A binder for this site has to cover aromatic and aliphatic side chains while also satisfying the charged groups scattered among them. The target, a plasmid stabilization system family protein, presents a mostly helical surface with a short strand alongside, where tryptophan, phenylalanine and leucine mix with glutamate and lysine.

Target sequence: MSKNNFCLTVQAEQDIKDIWLYIAKGNPKAAEKIANLFEQAFLKLAANPDIGSKREDLTDKPVRFWLVYSYYIIYNPKTKPLQILRVISSYRDIKNNYL

The starting binder is an antibody Fv: VH: EVTLKESGPALVKPTQTLTLTCTFSGFSLRSYEVEVGWIRQPPGKALEWLANIKFIDVKRYNPSLKNRLTISKDTSKNQVVLTMTNMDPVDTATYYCARARYGFFDVWGQGTMVTVSS VL: DIQMTQSPSSLSASVGDRVTITCLASEDIGIYLAWYQQKPGKAPKLLIYAVSLLQSGVPSRFSGSGSGTDYTLTISSLQPEDFATYYCQQIKSLPYTFGGGTKVEIK

Structure prediction before any mutation:
Amino acid sequence: MSKNNFCLTVQAEQDIKDIWLYIAKGNPKAAEKIANLFEQAFLKLAANPDIGSKREDLTDKPVRFWLVYSYYIIYNPKTKPLQILRVISSYRDIKNNYL
Amino acid sequence: EVTLKESGPALVKPTQTLTLTCTFSGFSLRSYEVEVGWIRQPPGKALEWLANIKFIDVKRYNPSLKNRLTISKDTSKNQVVLTMTNMDPVDTATYYCARARYGFFDVWGQGTMVTVSS
Amino acid sequence: DIQMTQSPSSLSASVGDRVTITCLASEDIGIYLAWYQQKPGKAPKLLIYAVSLLQSGVPSRFSGSGSGTDYTLTISSLQPEDFATYYCQQIKSLPYTFGGGTKVEIK
Repeated sequence: MSKNNFCLTVQAEQDIKDIWLYIAKGNPKAAEKIANLFEQAFLKLAANPDIGSKREDLTDKPVRFWLVYSYYIIYNPKTKPLQILRVISSYRDIKNNYL
Repeated sequence: EVTLKESGPALVKPTQTLTLTCTFSGFSLRSYEVEVGWIRQPPGKALEWLANIKFIDVKRYNPSLKNRLTISKDTSKNQVVLTMTNMDPVDTATYYCARARYGFFDVWGQGTMVTVSS
Repeated sequence: DIQMTQSPSSLSASVGDRVTITCLASEDIGIYLAWYQQKPGKAPKLLIYAVSLLQSGVPSRFSGSGSGTDYTLTISSLQPEDFATYYCQQIKSLPYTFGGGTKVEIK
């Protein structure tokens, strides 16, 4: 089983940096916790690409959604390495214009 | 404890290829937010960024030097290697490797001085 | 390339002084700015990341501020161990350029 077999898009990398900065301004320890949770999720999704939801109510693109706290990880399940496309708040109106 | 240490020749002749090895411990290059990079500093001058590498083989180079630089990794040995071709006396500098988290270089090696002369 | 212009290039100050160092980016760099301290013969040390966040172990007398193109490092009460050269760096786009440095010397 390939470990750490995922990659972040430029946009996903920026999404994660922005989330980390937002949390760290209030609580650096909480920011480290969310960073670890994202890493564990990325590893899990890389090992099990099909466990996320298709969410056809949100998009017709061939992507899947995985919830970590209040954030959706949006990824392409068919790539090697697994491609993490976005990490965005679950409270946002996630339609095709965020993908 | 996170550490990085640079190793390589102290003296290189013009036109030769420089190979520097960064050996690190206390962290994993496999962590998604982590990069290892190389930065140099000519004596008495400012810092200059050279290259970064992520585990998933994402490599970034200073565009002004990209034809001369190659960065690679050996994760089994906790090593990152920088190769710089066609060395010139103006490349005389202290060379640092450093860990970046989210792009910010939070831990640096001690540096290794490389002199390029005949 | 994004140019990082630091000013002043050097300054003399006394222990206890408030010191302000500026860094101007040639274009908007947002949060992608860091400050480093370097003492003679030593490697740089990260002080501040993402404009205003203190690295672990950095004294609270150091602070960073700014947005867009204009950024500031402030030392509220200079201590003997703060005499060093300070560099800003942008990490928004390649190459990840550093400022020219500001040398802080004892008066």

All complexes here are computed models, and the outcomes drawn from them are predictions, not measurements. Numbering runs sequentially along each chain and follows no antibody scheme. Binder residues are marked VH or VL. Each mutant is compared with the working design, the best variant up to that point.

Changing VH phenylalanine 55 to tyrosine, in CDR-H2, leaves the ranking about the same. The phenylalanine rests against target Asn4. Tyrosine keeps that contact, reaches target Lys3 and hydrogen-bonds to the backbone of Ser2 and Asn4. These bonds may merely replace bonds to water, and the edit is not kept.

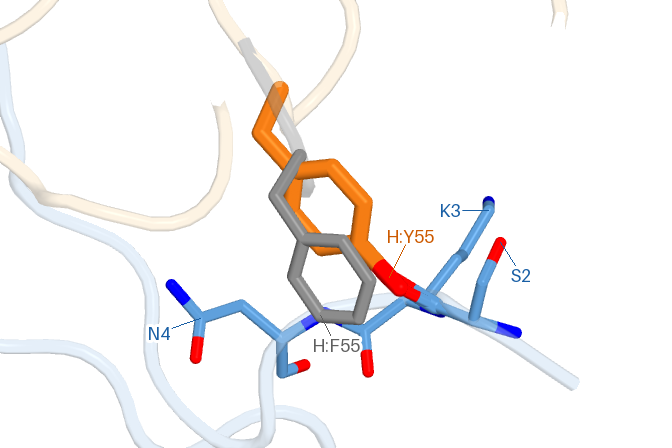
VH phenylalanine 55 to tyrosine, with the old side chain in gray, the new one in orange, and target Ser2, Lys3 and Asn4 in blue. The close-ups each come from a single predicted structure, whose polar contacts are dashed; the text follows the consensus of the predictions, so the two can differ.

In CDR-H1, VH tyrosine 32 to alanine ranks worse. The tyrosine lies against target Phe6, Ile16, Ala35, Phe38, Glu39 and Phe42 and hydrogen-bonds to the backbone of Ala35. The mutant cannot be placed reliably on the target, plausibly because a methyl group cannot replace so broad an anchor. Tyrosine stays.

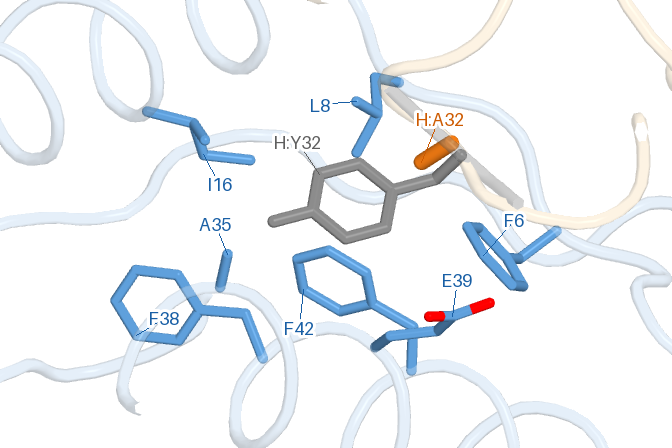
VH tyrosine 32 to alanine, overlaid on the working design's pose, with target Phe6, Ile16, Ala35, Phe38, Glu39 and Phe42.

VH valine 34 to tyrosine, in the same loop, is computed to be favorable. Neither side chain touches the target consistently, and VH Tyr32 even loses its contact with target Phe6, so the contacts do not explain the gain. An effect on loop shape is possible. The mutant becomes the working design.

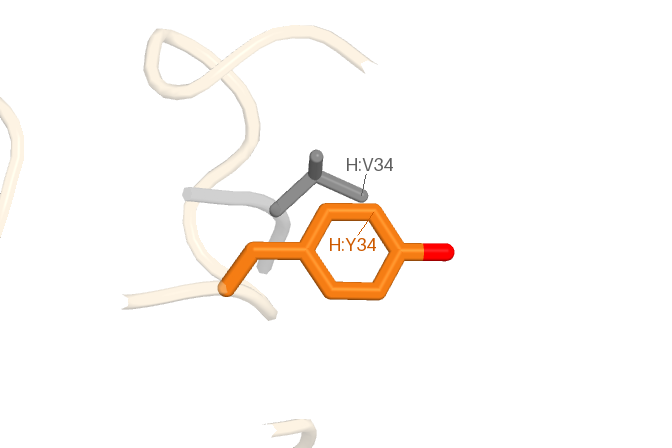
VH valine 34 to tyrosine, with no target residue near enough to draw.

The mutant carrying VL leucine 53 to tyrosine, in CDR-L2, ranks far worse. Leucine sits against target Ala24, whereas the tyrosine variant has no dependable modeled placement. The larger ring may not fit so close to the helix, and leucine is retained.

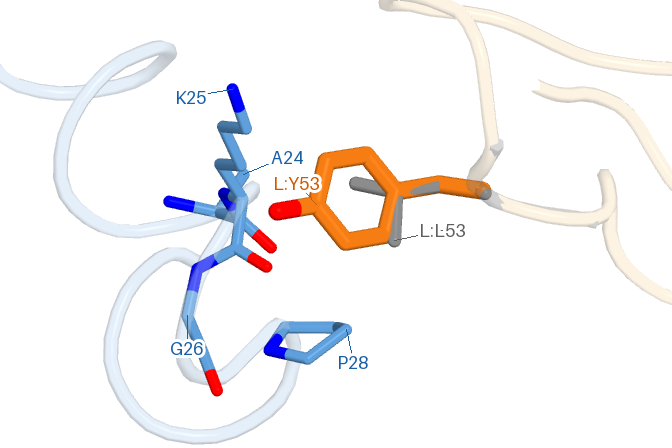
VL leucine 53 to tyrosine, overlaid on the working design's pose, with target Ala24, Lys25, Gly26 and Pro28.

For VH lysine 54 to asparagine, in CDR-H2, the predicted effect is positive. In the working design, lysine lies against target Glu13 and forms a salt bridge with it, while asparagine makes a hydrogen bond to the same residue. A short amide may meet this carboxylate with less loss of flexibility than a long lysine, so a charge pair need not be the better option. The edit is carried forward.

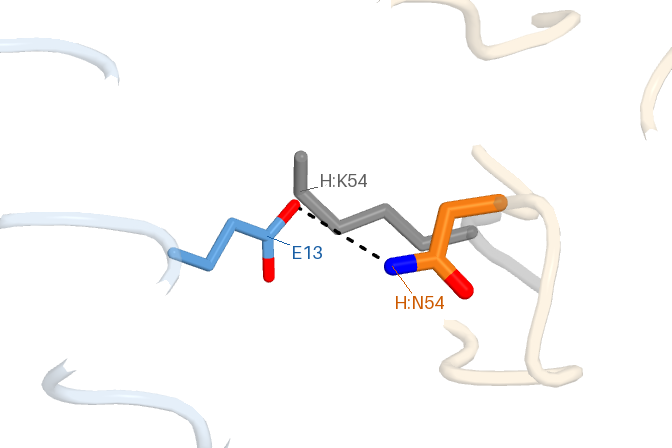
VH lysine 54 to asparagine, beside target Glu13.

With VL isoleucine 91 to phenylalanine, in CDR-L3, the Fv is predicted to bind much more tightly. The backbone hydrogen bond to target Lys17 persists, and the ring now also presses against that lysine, whose methylene chain offers a nonpolar surface. Elsewhere, VH Ser31 gains a hydrogen bond to target Glu39, VH Glu33 meets target Ala35, and VH Phe104 moves from target Leu21 to Trp20, while VH Phe55 loses a backbone hydrogen bond to target Asn4. The large gain may reflect both the local packing and this wider resettling. Phenylalanine joins the working design.

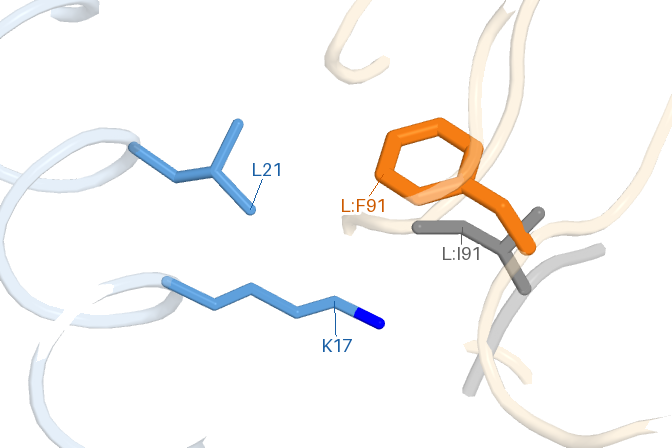
VL isoleucine 91 to phenylalanine, with target Lys17 and Leu21.

In CDR-H3, VH tyrosine 102 to phenylalanine underperforms in silico. Both rings contact target Lys17 and Trp20, and phenylalanine adds Ile16, so the contacts give no clear reason. The hydroxyl may suit a partly polar environment, and tyrosine is kept.

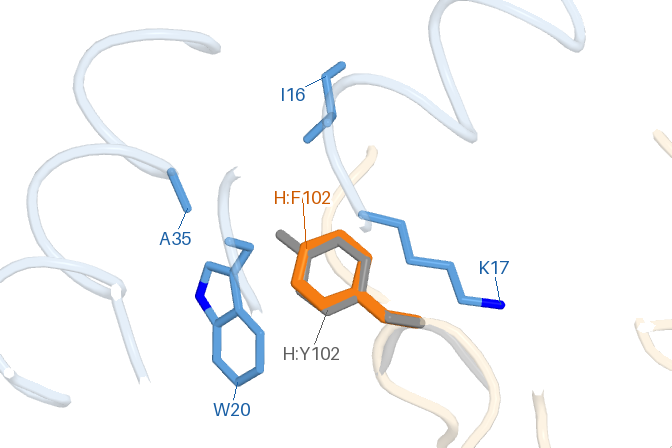
VH tyrosine 102 to phenylalanine, with target Ile16, Lys17, Trp20 and Ala35.

Applied to the current working design, VH phenylalanine 55 to tyrosine is again about neutral in the ranking. The phenylalanine now lies against target Phe6 and Leu8. Tyrosine keeps the first contact and exchanges the second for a hydrogen bond to the Leu8 backbone, apparently an even trade. Phenylalanine remains.

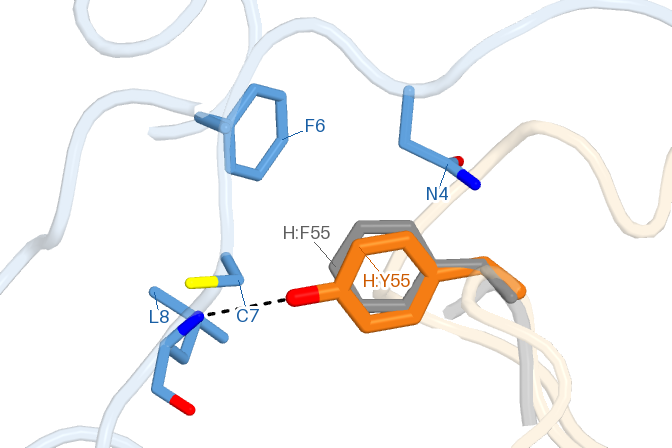
VH phenylalanine 55 to tyrosine, with target Asn4, Phe6, Cys7 and Leu8.

VH arginine 30 to leucine, in CDR-H1, makes no appreciable predicted difference. Either residue only grazes target Glu39, which suggests that the arginine's charge contributes little here. The working design is unchanged.

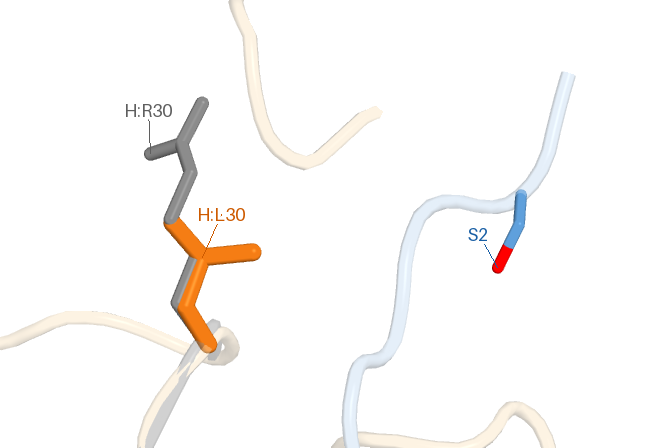
VH arginine 30 to leucine, near target Ser2.

The CDR-H3 edit VH arginine 101 to isoleucine is computed to be unfavorable. Isoleucine preserves the packing against target Trp20 but loses the salt bridge to target Glu32. VH Tyr32 also loses its hydrogen bond to target Ala35 and its packing with Glu39 and Phe42. New contacts, from VH Ser31 to target Phe6 and Glu39 and from VH Tyr32 to the target Leu8 backbone, apparently do not compensate. Arginine stays.

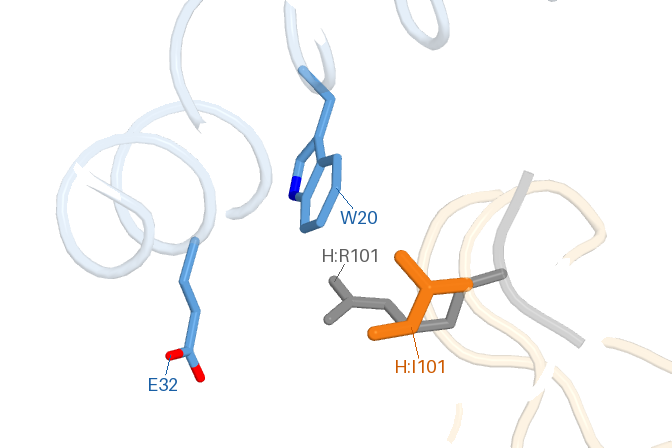
VH arginine 101 to isoleucine, with target Trp20 and Glu32.

Further along that loop, VH phenylalanine 104 to proline has a negative predicted effect. The ring touches target Trp20, whereas proline makes no lasting contact. VH Ser31 and Glu33 lose their respective contacts with target Glu39 and Ala35, and VH Glu35 comes near the like-charged target Glu13. Proline may both remove useful packing and distort the loop, and it is not adopted.

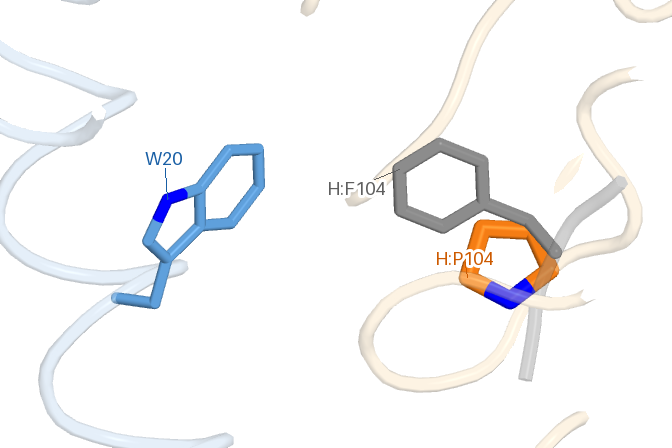
VH phenylalanine 104 to proline, beside target Trp20.

VH arginine 60 to phenylalanine, in CDR-H2, ranks worse. This arginine forms a salt bridge with target Glu13 in the starting design, but by now it only brushes Val10 and Glu13. Phenylalanine holds no consistent contact. Such faint contacts explain little, though a positive charge near the glutamate may help at a distance. Arginine is retained.

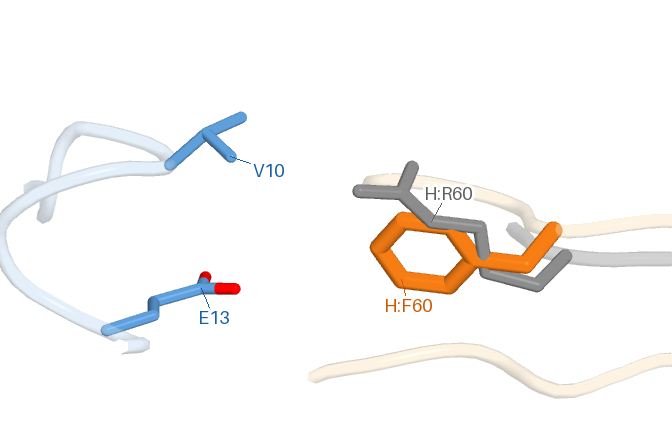
VH arginine 60 to phenylalanine, with target Val10 and Glu13.

With VL lysine 92 to glutamate, in CDR-L3, the mutant is predicted to bind more weakly. Opposite charges might be expected to pair, but glutamate, like lysine, makes only glancing contact with target Lys17. Meanwhile VL Tyr32 loses its hydrogen bond to target Gln14, which may account for the decline. The edit is dropped.

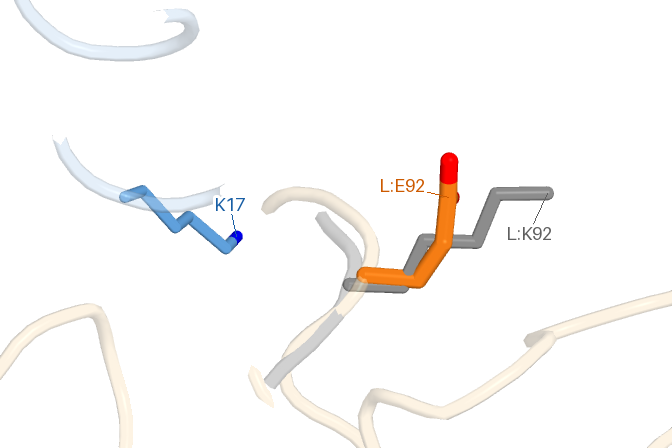
VL lysine 92 to glutamate, near target Lys17.

VH arginine 101 to valine underperforms in silico by a wide margin. As with isoleucine, contact with target Trp20 survives and the salt bridge to Glu32 disappears. VH Tyr32 again loses its hold on target Ala35, Glu39 and Phe42, this time picking up Glu13. Together, the two mutants suggest that nonpolar packing cannot replace the charge and reach of arginine, which is kept.

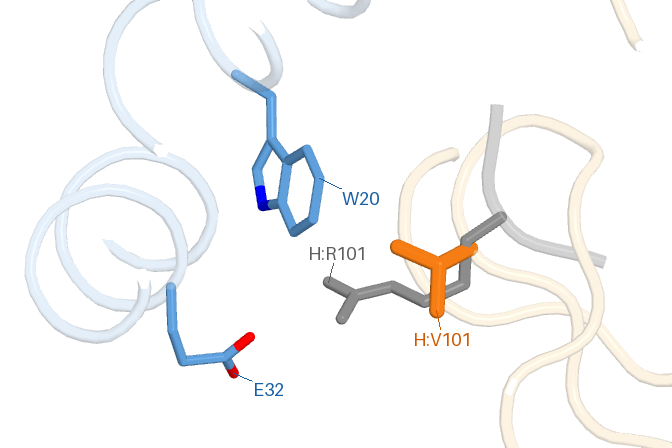
VH arginine 101 to valine, with target Trp20 and Glu32.

Back in CDR-H1, VH glutamate 33 to lysine outperforms the working design in silico. Glutamate touches target Ala35 but sits near the negative charge of target Glu39. Lysine keeps the Ala35 contact and adds a salt bridge to target Glu32 and a hydrogen bond to Asn36. A likely repulsion thus gives way to attraction along this acidic helix, and the edit is carried forward.

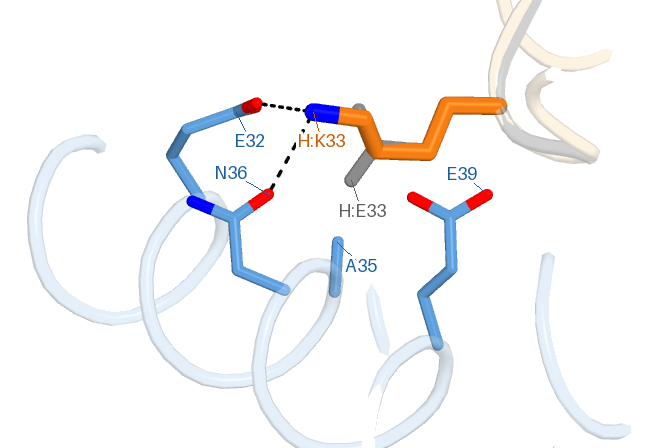
VH glutamate 33 to lysine, with target Glu32, Ala35, Asn36 and Glu39.

At the same position, VH lysine 33 to serine is computed to be strongly unfavorable. Serine loses the bonds to target Glu32 and Asn36 and scarcely reaches Ala35. Elsewhere, VH Ile56 loses contact with target Asn4, while VH Tyr102 gains target Ile16. Since serine also lacks the original negative charge, lysine's advantage probably rests on its own interactions and goes beyond relief of repulsion. Lysine stays.

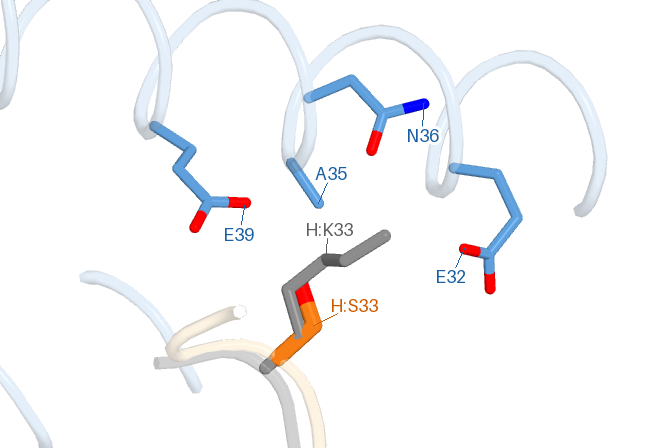
VH lysine 33 to serine, with target Glu32, Ala35, Asn36 and Glu39.

The best design overall is: VH: EVTLKESGPALVKPTQTLTLTCTFSGFSLRSYKYEVGWIRQPPGKALEWLANINFIDVKRYNPSLKNRLTISKDTSKNQVVLTMTNMDPVDTATYYCARARYGFFDVWGQGTMVTVSS VL: DIQMTQSPSSLSASVGDRVTITCLASEDIGIYLAWYQQKPGKAPKLLIYAVSLLQSGVPSRFSGSGSGTDYTLTISSLQPEDFATYYCQQFKSLPYTFGGGTKVEIK

It differs from the start by VH Lys33, Tyr34 and Asn54 and VL Phe91. It ranks far better than the starting Fv, and its interface is modeled with confidence.

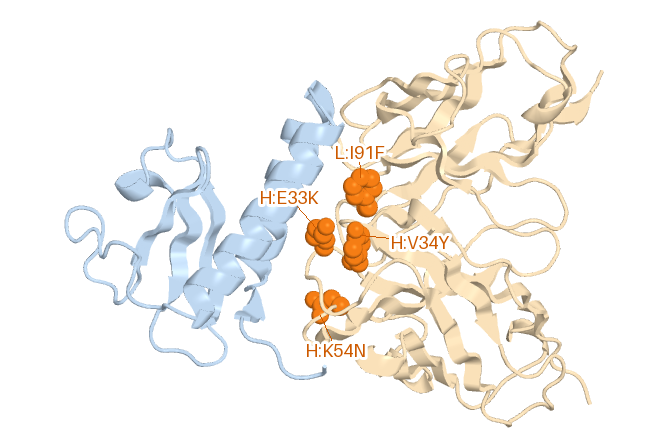
The whole final complex, with the target in pale blue, the binder in pale orange and the side chains that differ from the start as orange spheres.

The predictions favor a binder that combines aromatic packing with well-placed positive charge. They call for tyrosine at VH 32, against the target patch around Phe6, Ile16 and Phe42, and for VH Tyr102, VH Phe104 and VL Phe91 around target Lys17 and Trp20. Long basic side chains at VH 33 and 101 pair with target Glu32, while a short amide at VH 54 suits target Glu13. VH Tyr34 and Arg60 are also preferred, for reasons the contacts leave unclear. VH 55 accepts phenylalanine or tyrosine, and VH 30 arginine or leucine.

The models disfavor alanine at VH 32, serine or glutamate at VH 33, and branched nonpolar residues at VH 101. They also argue against removing the hydroxyl at VH 102 and against placing proline at VH 104, tyrosine at VL 53 or glutamate at VL 92.